Substitutions in a minibinder against an Activator of Hsp90 ATPase homologue domain

The starting design was a minibinder of 93 residues that laid its second and third helices against the strands of its target and extended a long C-terminal loop toward the target's helices. The target was an Activator of Hsp90 ATPase homologue 1/2-like C-terminal domain-containing protein, possibly just one domain of it. All structures and effects on binding described here were predicted by computer, and none was measured in a laboratory.

Target sequence: MTFDPTGSESQITLTRTIAAPVEDVFAAWTDPALLEQWQADEVETEPFEGGEYRYFMAGDAEDPTDLVVTGRYIEFVENERLVMSWVASVVGDDDGNAEDGEGQIFVLEIDFREVAGGGTSITIVERGLAHADAESRIFSIEAWSQAIEHLAELME

Starting binder sequence: SLSPEEILEKIKEYMKELEEYAKDDELSTVSDVNAVTDTYAKLMAFIKMALKLDELKEEAEEYAEEAKKILLEIISITLKNQPSEYLKYYARR

In silico complex, binder last:
């Protein structure tokens, strides 16, 4: 039984081919040192099924808000697939931690496939109620596109 | 060391906990997601133990499929309960 948690098309999908071996592209999604080069400023991971992860994303002049992303690897199939819970929270003023009960929850599915010529095709599906809102969906697509461009630059 | 019966008992215990979360249609918070995924991680640890035992392997595979299904149902409940007013703060990736 396939279950749609948002009732319709509350998701975004991106596909990108990266000119790098699948092992290298997969490692870039799970190794903190690599993640810190394209995804977030500070990263901690337990890179196995059920393991926890945490990203810290500092704000900038345009958006000074710091974000924390936390989650778990729900599925972890080396070089093939990741499914992650992805909880994005703003950092509160009290102690620099996200406030309990505030945050946006997504489920992230990433499939990795070897392609002819030695490259890797990745498909990212991000599910969440935020994507029912077209403006939020556009921002998320743009943000993922920018992040994936950085990943490709790192890998190629 | 745990016997096959003790491993299976733990699997059933954590499956019940996960099923109880699935009955709560008010799940909505970061703390809820963390608690649910913590229970799931513990369950999968015992399932992985059972997968190494020939006598439990088929049953462990069935529990793994069911656990994933239930987890996705729980996440679905949580996603439906999320307030929409914070959407653009979370666009960065």
């Amino acid at each position: 039984m396939t279950f749609d948690p948002t009732g319709s098309e509350s998701q975004i999908t991106l596909t990108r081919t990266i000119a790098a071996p699948v092992e290298d592209v997969f490692a870039a999604w799970t190794d903190p040192a690599l993640l810190e080069q394209w995804q977030a400023d500070e990263v901690e991971t337990e890179p196995f099924e059920g393991g926890e992860y945490r990203y810290f994303m500092a704000g900038d002049a345009e958006d000074p808000t710091d974000l924390v992303v936390t989650g778990r690897y729900i599925e972890f199939v080396e070089n093939e697939r990741l499914v992650m819970s992805w909880v994005a929270s703003v950092v509160g003023d009290d102690d620099g931690n996200a406030e309990d009960g505030e945050g946006q929850i997504f489920v992230l599915e990433i499939d990795f496939r070897e392609v002819a010529g030695g490259g890797t095709s990745i498909t990212i599906v991000e599910r969440g109620l935020a994507h029912a809102d077209a403006e939020s969906r556009i921002f998320s697509i743009e943000a993922w596109s920018q992040a994936i461009e950085h990943l490709a630059e790192l890998m190629e | 060391s745990l016997s096959p019966e003790e491993i299976l008992e733990k699997i059933k215990e954590y499956m019940k906990e996960l099923e109880e979360y699935a009955k709560d249609d008010e799940l909505s918070t970061v703390s809820d997601v963390n608690a649910v995924t913590d229970t799931y991680a513990k369950l999968m640890a015992f399932i992985k133990m059972a997968l190494k035992l020939d006598e439990l392997k088929e049953e462990a595979e069935e529990y793994a499929e069911e656990a994933k299904k239930i987890l996705l149902e729980i996440i679905s409940i949580t996603l439906k309960n999320q307030p929409s007013e914070y959407l653009k703060y979370y666009a960065r990736r």

The binder's Val30, Val33, Leu71, Ile75 and Leu79 covered a hydrophobic patch formed by the target's Ile74, Val87, Ile105, Phe106 and Val107. Beside it, binder Asp38 paired with target Arg72, and binder Lys68 with target Glu75. In the binder's loop, Gln82 hydrogen-bonded to the target backbone, and the terminal Arg93 reached target Glu126. Each round changed the best design so far, and substitutions always refer to the binder.

Round 1 tried p.Leu71Phe, which was predicted to be harmful. Leu71, in the third helix, had rested against target Ile74, and with phenylalanine the binder could no longer be placed reliably. A rigid ring may have been too bulky there, although no dependable structure showed this.

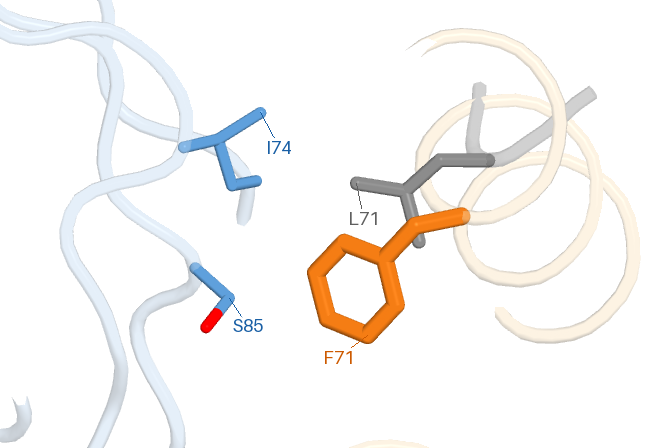
The p.Leu71Phe site, with the old side chain in gray, the new one in orange, and target Ile74 and Ser85 in blue. Only one of the repeated predictions is pictured each time, with dashes for its possible hydrogen bonds; the text goes by what most predictions agree on, which may be fewer bonds.

In round 2, p.Tyr90His was predicted to be harmless but no improvement, and it was not kept. The loop tyrosine had lain against target Leu67, Ala88, Ser89, Val90, Gly103 and Gln104, whereas the smaller histidine only grazed Leu67 and Gln104. The loop also lost contact with target Ser136 and Phe139, but binder Leu87 gained a backbone hydrogen bond to target Gln104 and a contact with Leu129, which may have compensated.

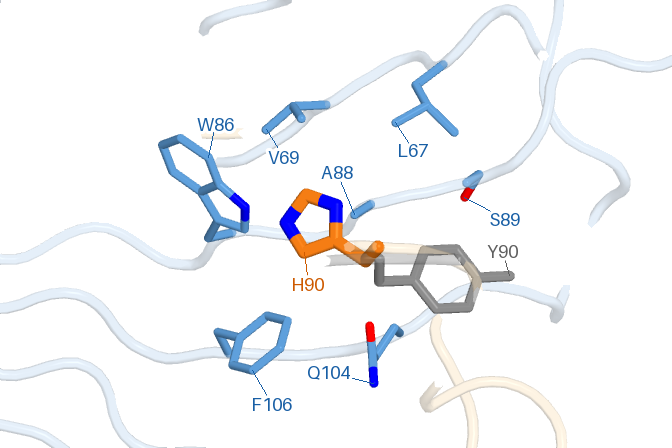
The p.Tyr90His site among target residues including Leu67, Ala88, Ser89 and Gln104.

With p.Gln82Phe, round 3 gave a poorer predicted binder. The glutamine had hydrogen-bonded to target Gln104 and to the backbone of Gly103 and Ile105. A phenylalanine side chain cannot make such bonds, which may be why no trustworthy arrangement of the complex emerged.

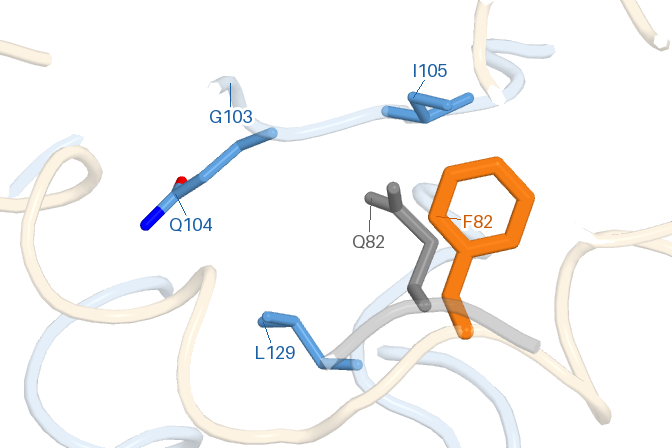
The p.Gln82Phe site with target Gly103, Gln104, Ile105 and Leu129.

Round 4 introduced p.Ile75Leu, and the design was predicted to bind far better. Both isomers met target Val107 from the third helix, but the binder shifted, bringing its Val30 onto target Ile105 and its Ala41 onto target Arg72 while giving up some loop contacts. Leucine branches farther from the backbone and generally suits helices better, so it may have let the helices settle more comfortably. This became the best design so far.

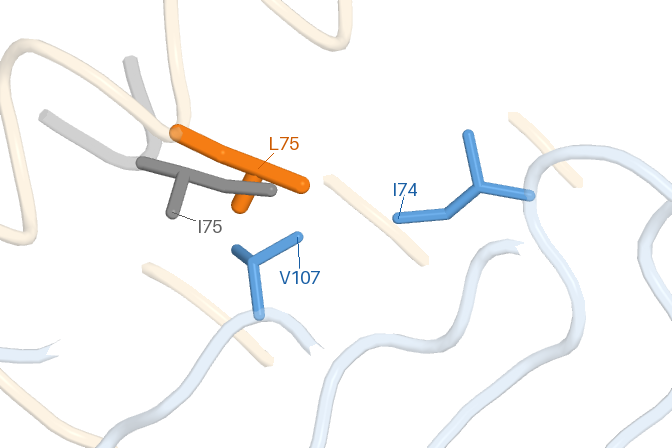
The p.Ile75Leu site with target Ile74 and Val107.

The charge reversal p.Lys68Glu, in round 5, was predicted to destabilize the complex greatly. In the best design so far, this third-helix lysine formed a salt bridge with target Glu49 and lay against Glu75. The variant had no reliable placement, plausibly because glutamate removed that attraction and put a negative charge beside acidic residues.

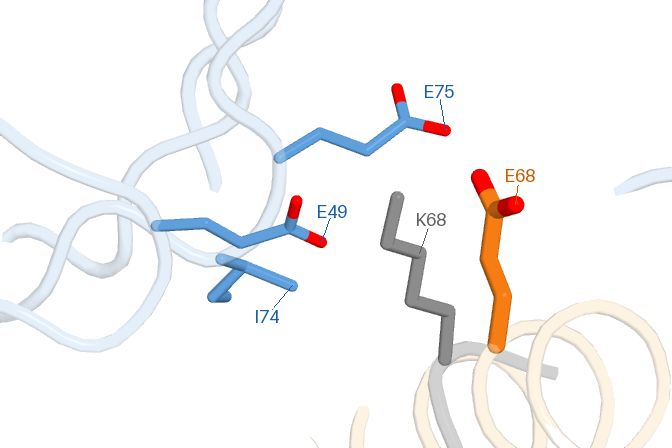
The p.Lys68Glu site with target Glu49, Ile74 and Glu75.

Round 6 tested p.Arg93Ile, and the design was predicted to bind worse. The terminal arginine had combined a salt bridge to target Glu126 with contacts to Trp86, Ala143 and Trp144. Isoleucine lay against target Gln39 instead, suggesting that the original site favored a long side chain with a positive tip.

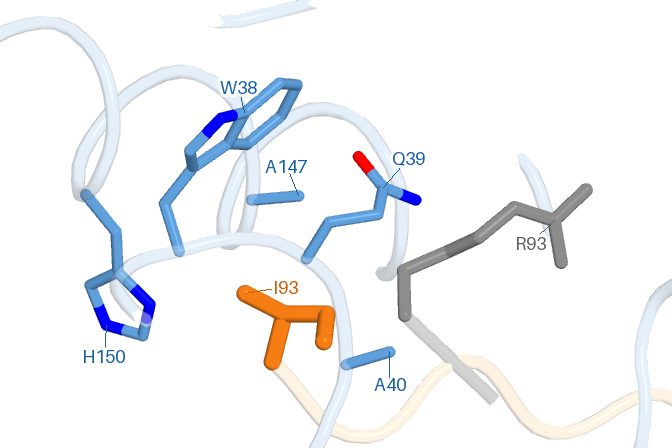
The p.Arg93Ile site near target Trp38, Gln39 and Ala40, with the old binder laid onto the new pose.

Round 7 combined p.Leu75Ile, p.Ile77Lys and p.Ala91Arg, a set predicted to be harmful. Binder position 75 still met target Val107, while Lys77 lost the contact that isoleucine had made with target Phe3. In the loop, Arg91 gained a salt bridge to target Glu126 and leaned on Phe139, which alanine had only brushed. Undoing the Leu75 substitution was a plausible cost, but this round could not separate the effects.

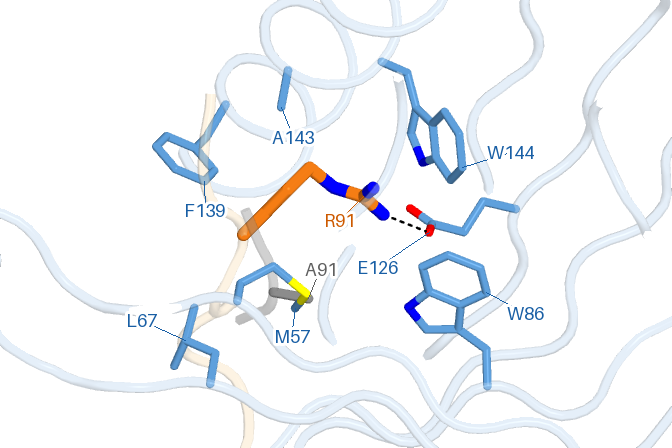
The p.Ala91Arg site among target residues including Glu126, Phe139 and Trp144.

In round 8, p.Ser76Ala was predicted to bind about as well as the best design so far. This third-helix serine had made only glancing contact with target Pro5, and alanine had no lasting partner. Little seemed to depend on the hydroxyl group, and the serine stayed.

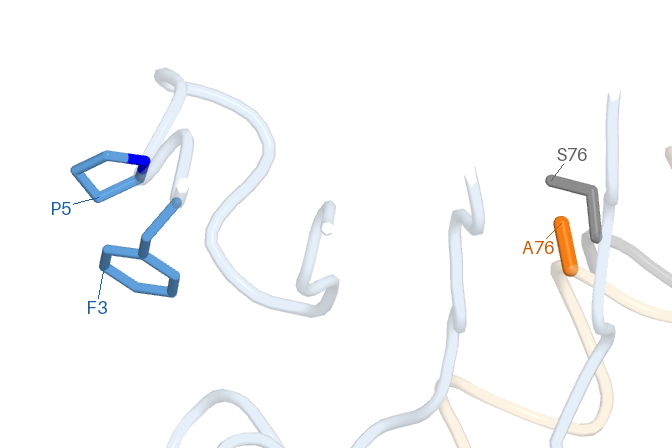
The p.Ser76Ala site with target Phe3 and Pro5.

Round 9 made p.Asp38Val in the second helix and produced a poorer predicted binder. The aspartate's salt bridge to target Arg72 gave way to a faint touch from the uncharged valine. A new contact between binder Tyr86 and target Gln104 apparently did not make up for the lost charge pair.

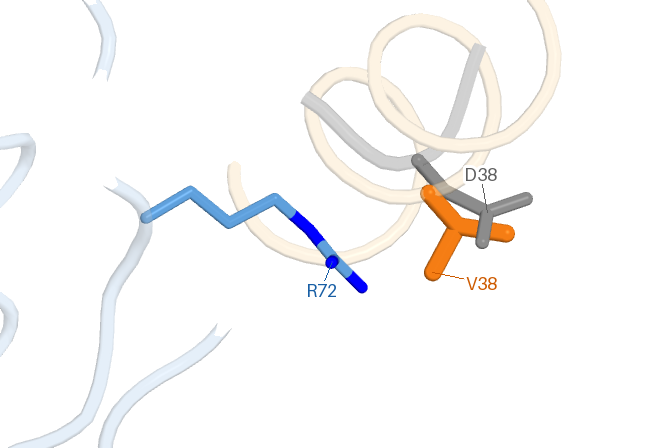
The p.Asp38Val site with target Arg72.

The substitution in round 10, p.Thr78Tyr, was predicted to be very harmful. The third-helix threonine had lightly touched target Ile105, and the much larger tyrosine found no consistent partner. Elsewhere, binder Thr37 gained a hydrogen bond to target Arg72 and binder Tyr90 added contacts, so the contacts did not explain a loss this large.

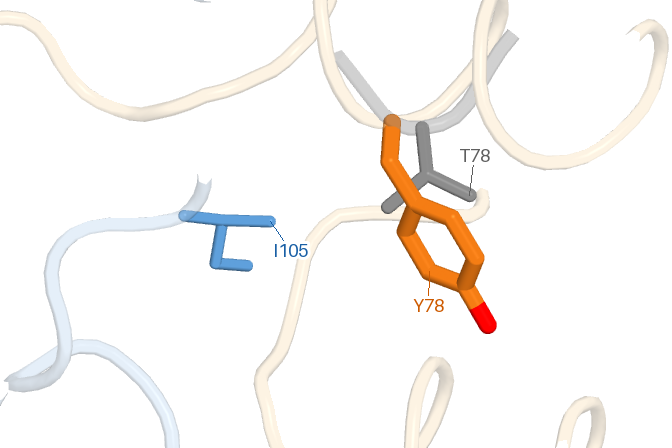
The p.Thr78Tyr site with target Ile105.

Round 11 brought p.Lys88Phe, which was predicted to stabilize the complex. The loop lysine had no persistent contact in the best design so far, whereas phenylalanine lay against target Gly103 and used its backbone to hydrogen-bond to Gln104. Binder Tyr90 also reached target Ala88, and binder Arg93 reached target Ser140. Glycine leaves room for a ring to approach the backbone, which may have helped seat the loop. Phe88 was carried forward with Leu75.

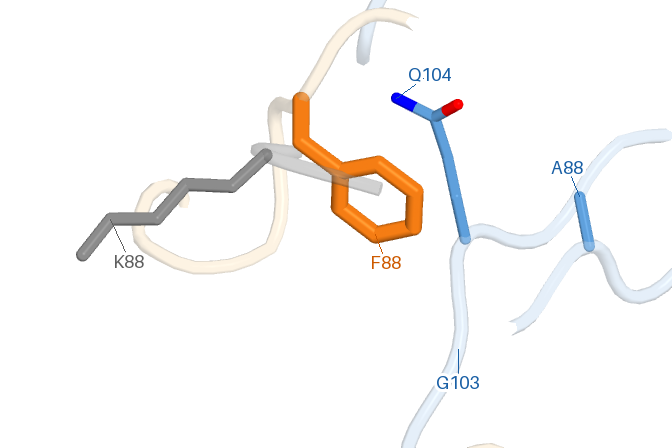
The p.Lys88Phe site with target Ala88, Gly103 and Gln104.

In round 12, a design carrying p.Val30Ala, p.Gln82Asn and p.Tyr89Ser was predicted to bind worse. Binder Ala30 only skimmed the surface around target Val87 and Ile105 that valine had covered. Binder Asn82 kept target Ile105 but lost Leu129, and binder Ser89 met target Phe106 in place of the tyrosine's partners Glu135, Ser136 and Phe139. The binder also shifted. All three side chains had shrunk, probably loosening the fit, but none could be blamed alone.

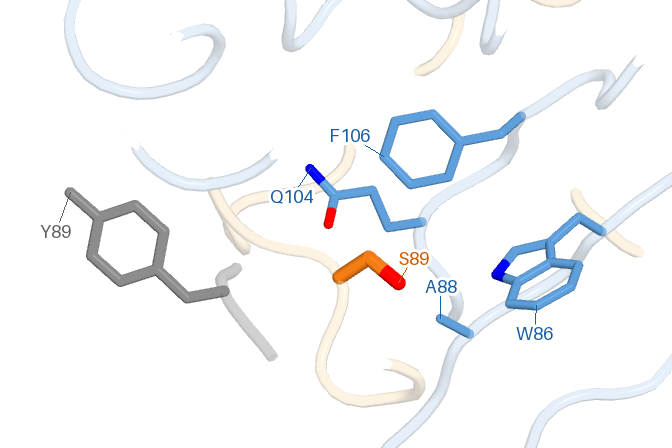
The p.Tyr89Ser site near target Trp86, Ala88, Gln104 and Phe106, with the old binder laid onto the new pose.

Round 13 placed p.Ile77Tyr in the third helix and gave a much poorer predicted binder. Neither residue held a steady contact with the target in this comparison. The binder moved, however, and although its Gln82 gained a hydrogen bond to the backbone of target Ile105, its Arg92 lost those to target Ala58 and Thr65, and its Tyr90 left target Ala88. The harm was therefore probably indirect.

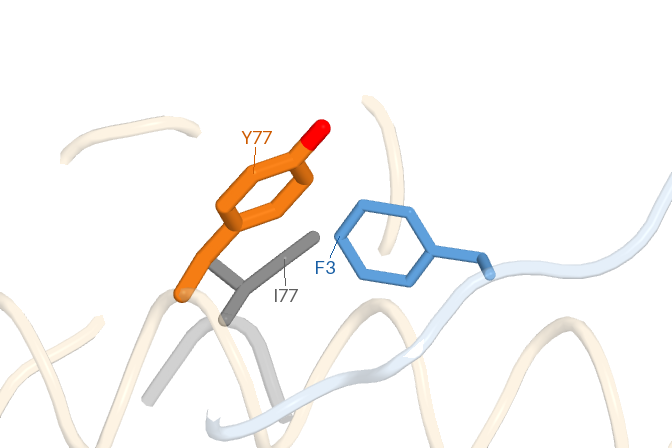
The p.Ile77Tyr site with target Phe3.

In round 14, p.Leu72Glu was predicted to be helpful. This third-helix leucine had scarcely reached target Ile74 and Val83, while glutamate formed a salt bridge with target Arg127. That attraction apparently outweighed the like charge of nearby target Glu109. The second helix also traded contacts: its Thr37 engaged target Arg72 and Ile74, its Lys48 swapped a hydrogen bond for a salt bridge at target Glu49, and its Tyr40 and Ala41 lost interactions. Glu72 joined the best design so far.

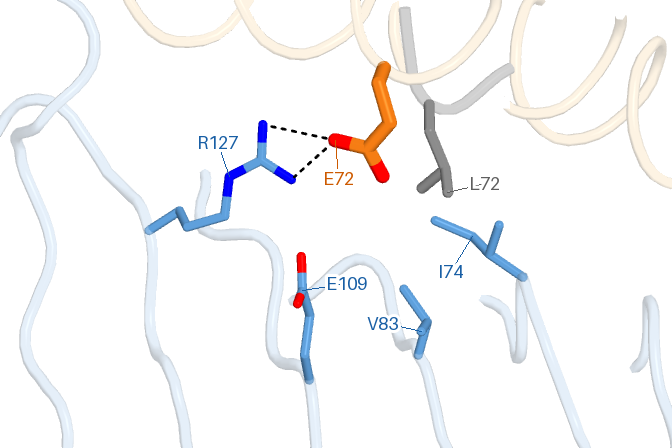
The p.Leu72Glu site with target Ile74, Val83, Glu109 and Arg127.

Round 15 tried p.Lys68Gly, and the design was predicted to bind far worse. The lysine's salt bridge, by now with target Glu75, disappeared, and glycine offered nothing in its place. As with glutamate in round 5, losing the positive charge was a likely cost, and glycine's flexibility may also have weakened the helix.

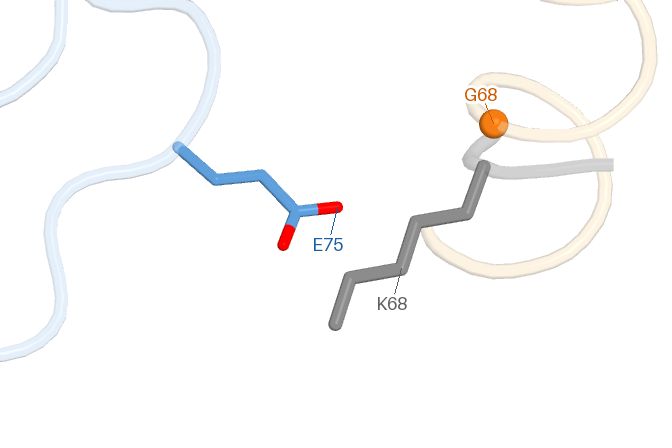
The p.Lys68Gly site with target Glu75.

The second-helix substitution p.Val33Phe, in round 16, was predicted to be neutral. Valine had touched target Ile105, and the ring spread farther to include Ser85, Val87 and Val107. Other contacts came and went, with binder Thr37 losing its hold on target Arg72 and Ile74. Gains and losses may have cancelled, and Val33 was retained.

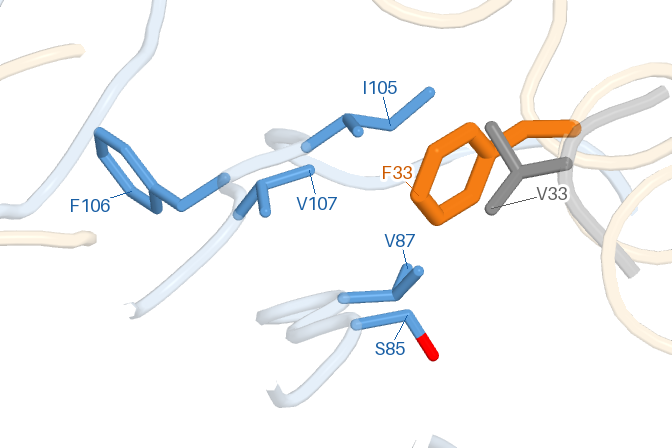
The p.Val33Phe site with target Ser85, Val87, Ile105, Phe106 and Val107.

Round 17 tested p.Gln82Tyr, which was predicted to destabilize the complex severely. Tyrosine still rested on target Ile105, but hydrogen-bonded to the backbone of Gly103 instead of that of Ile105. Binder Val30, Thr37 and Leu87 all lost interactions. Together with round 3, this suggested that an aromatic ring fitted poorly here even when it could form a hydrogen bond.

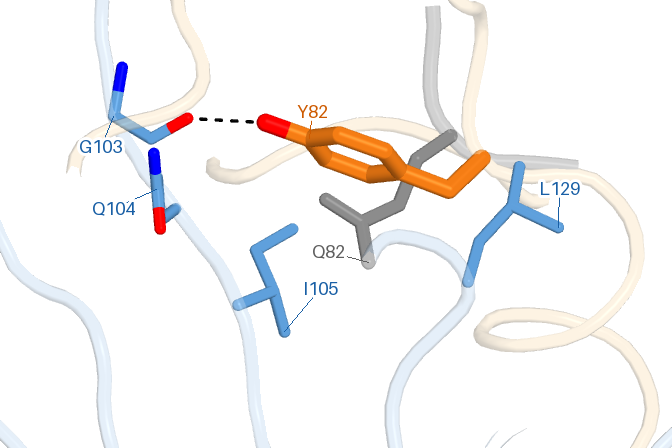
The p.Gln82Tyr site with target Gly103, Gln104, Ile105 and Leu129.

Round 18 combined p.Thr37Val, p.Leu87Val and p.Phe88Gly, giving a better predicted binder that became the best design so far. Binder Val37 gave up threonine's hydrogen bond to target Arg72 but nestled against both Arg72 and Ile74. Binder Val87 exchanged leucine's contact with target Leu129 for a backbone hydrogen bond to Gln104, while binder Gly88 lost phenylalanine's contact with that glutamine. The binder shifted, bringing its Leu71, Pro83 and Ser84 to target Ile74, Gln104 and Leu129, respectively, and losing contacts from its Val33 and Tyr40 as well as its Lys68 salt bridge. Smaller loop residues may have allowed a better backbone fit, but no single substitution could be credited.

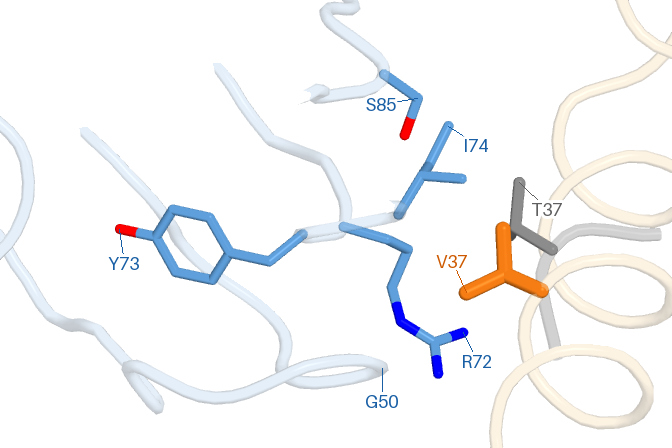
The p.Thr37Val site among target residues including Arg72, Tyr73 and Ile74.

The design from round 18 was the best overall and was predicted to bind far better than the start, with a confidently modelled interface. Relative to the starting sequence, it carried p.Thr37Val, p.Leu72Glu, p.Ile75Leu, p.Leu87Val and p.Lys88Gly.

Final binder sequence: SLSPEEILEKIKEYMKELEEYAKDDELSTVSDVNAVVDTYAKLMAFIKMALKLDELKEEAEEYAEEAKKILEEILSITLKNQPSEYVGYYARR

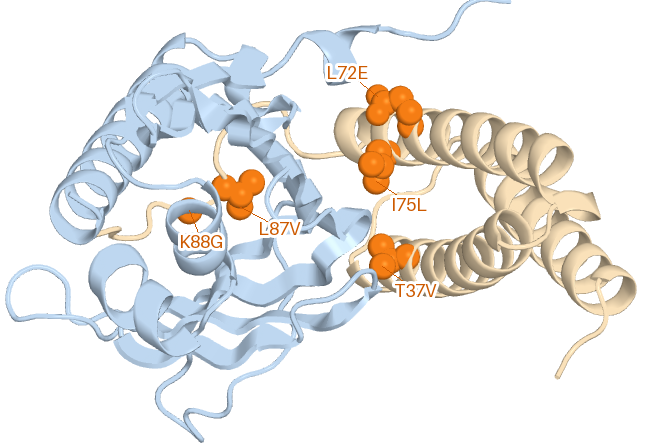
The whole final complex, with the target in pale blue, the binder in pale orange, and side chains that differ from the start as orange spheres.

The predictions favored a binder that covered the target's hydrophobic strands with aliphatic side chains: valine at binder positions 30 and 37, and leucine at 71, 75 and 79. Leucine at 75, against target Val107, gave the largest predicted gain, whereas phenylalanine brought no benefit at binder position 33 and was harmful at 71. Around this patch, the final model paired opposite charges, with binder Asp38, Lys48 and Glu72 facing target Arg72, Glu49 and Arg127, respectively.

In the binder's loop, the predictions favored glutamine at 82, bonded to the backbone of target Ile105, and a main chain able to hydrogen-bond to target Gln104 from positions 83, 85 and 87. Binder Tyr86 and Tyr90 added aromatic contacts with target Phe106 and Leu67. The predictions argued against aromatic rings at binder positions 77, 78 and 82, and against removing the charge of Asp38. Replacing binder Lys68 or Arg93 was also unfavorable when tried, although neither was among the final interface contacts, so their value may depend on how the binder sits.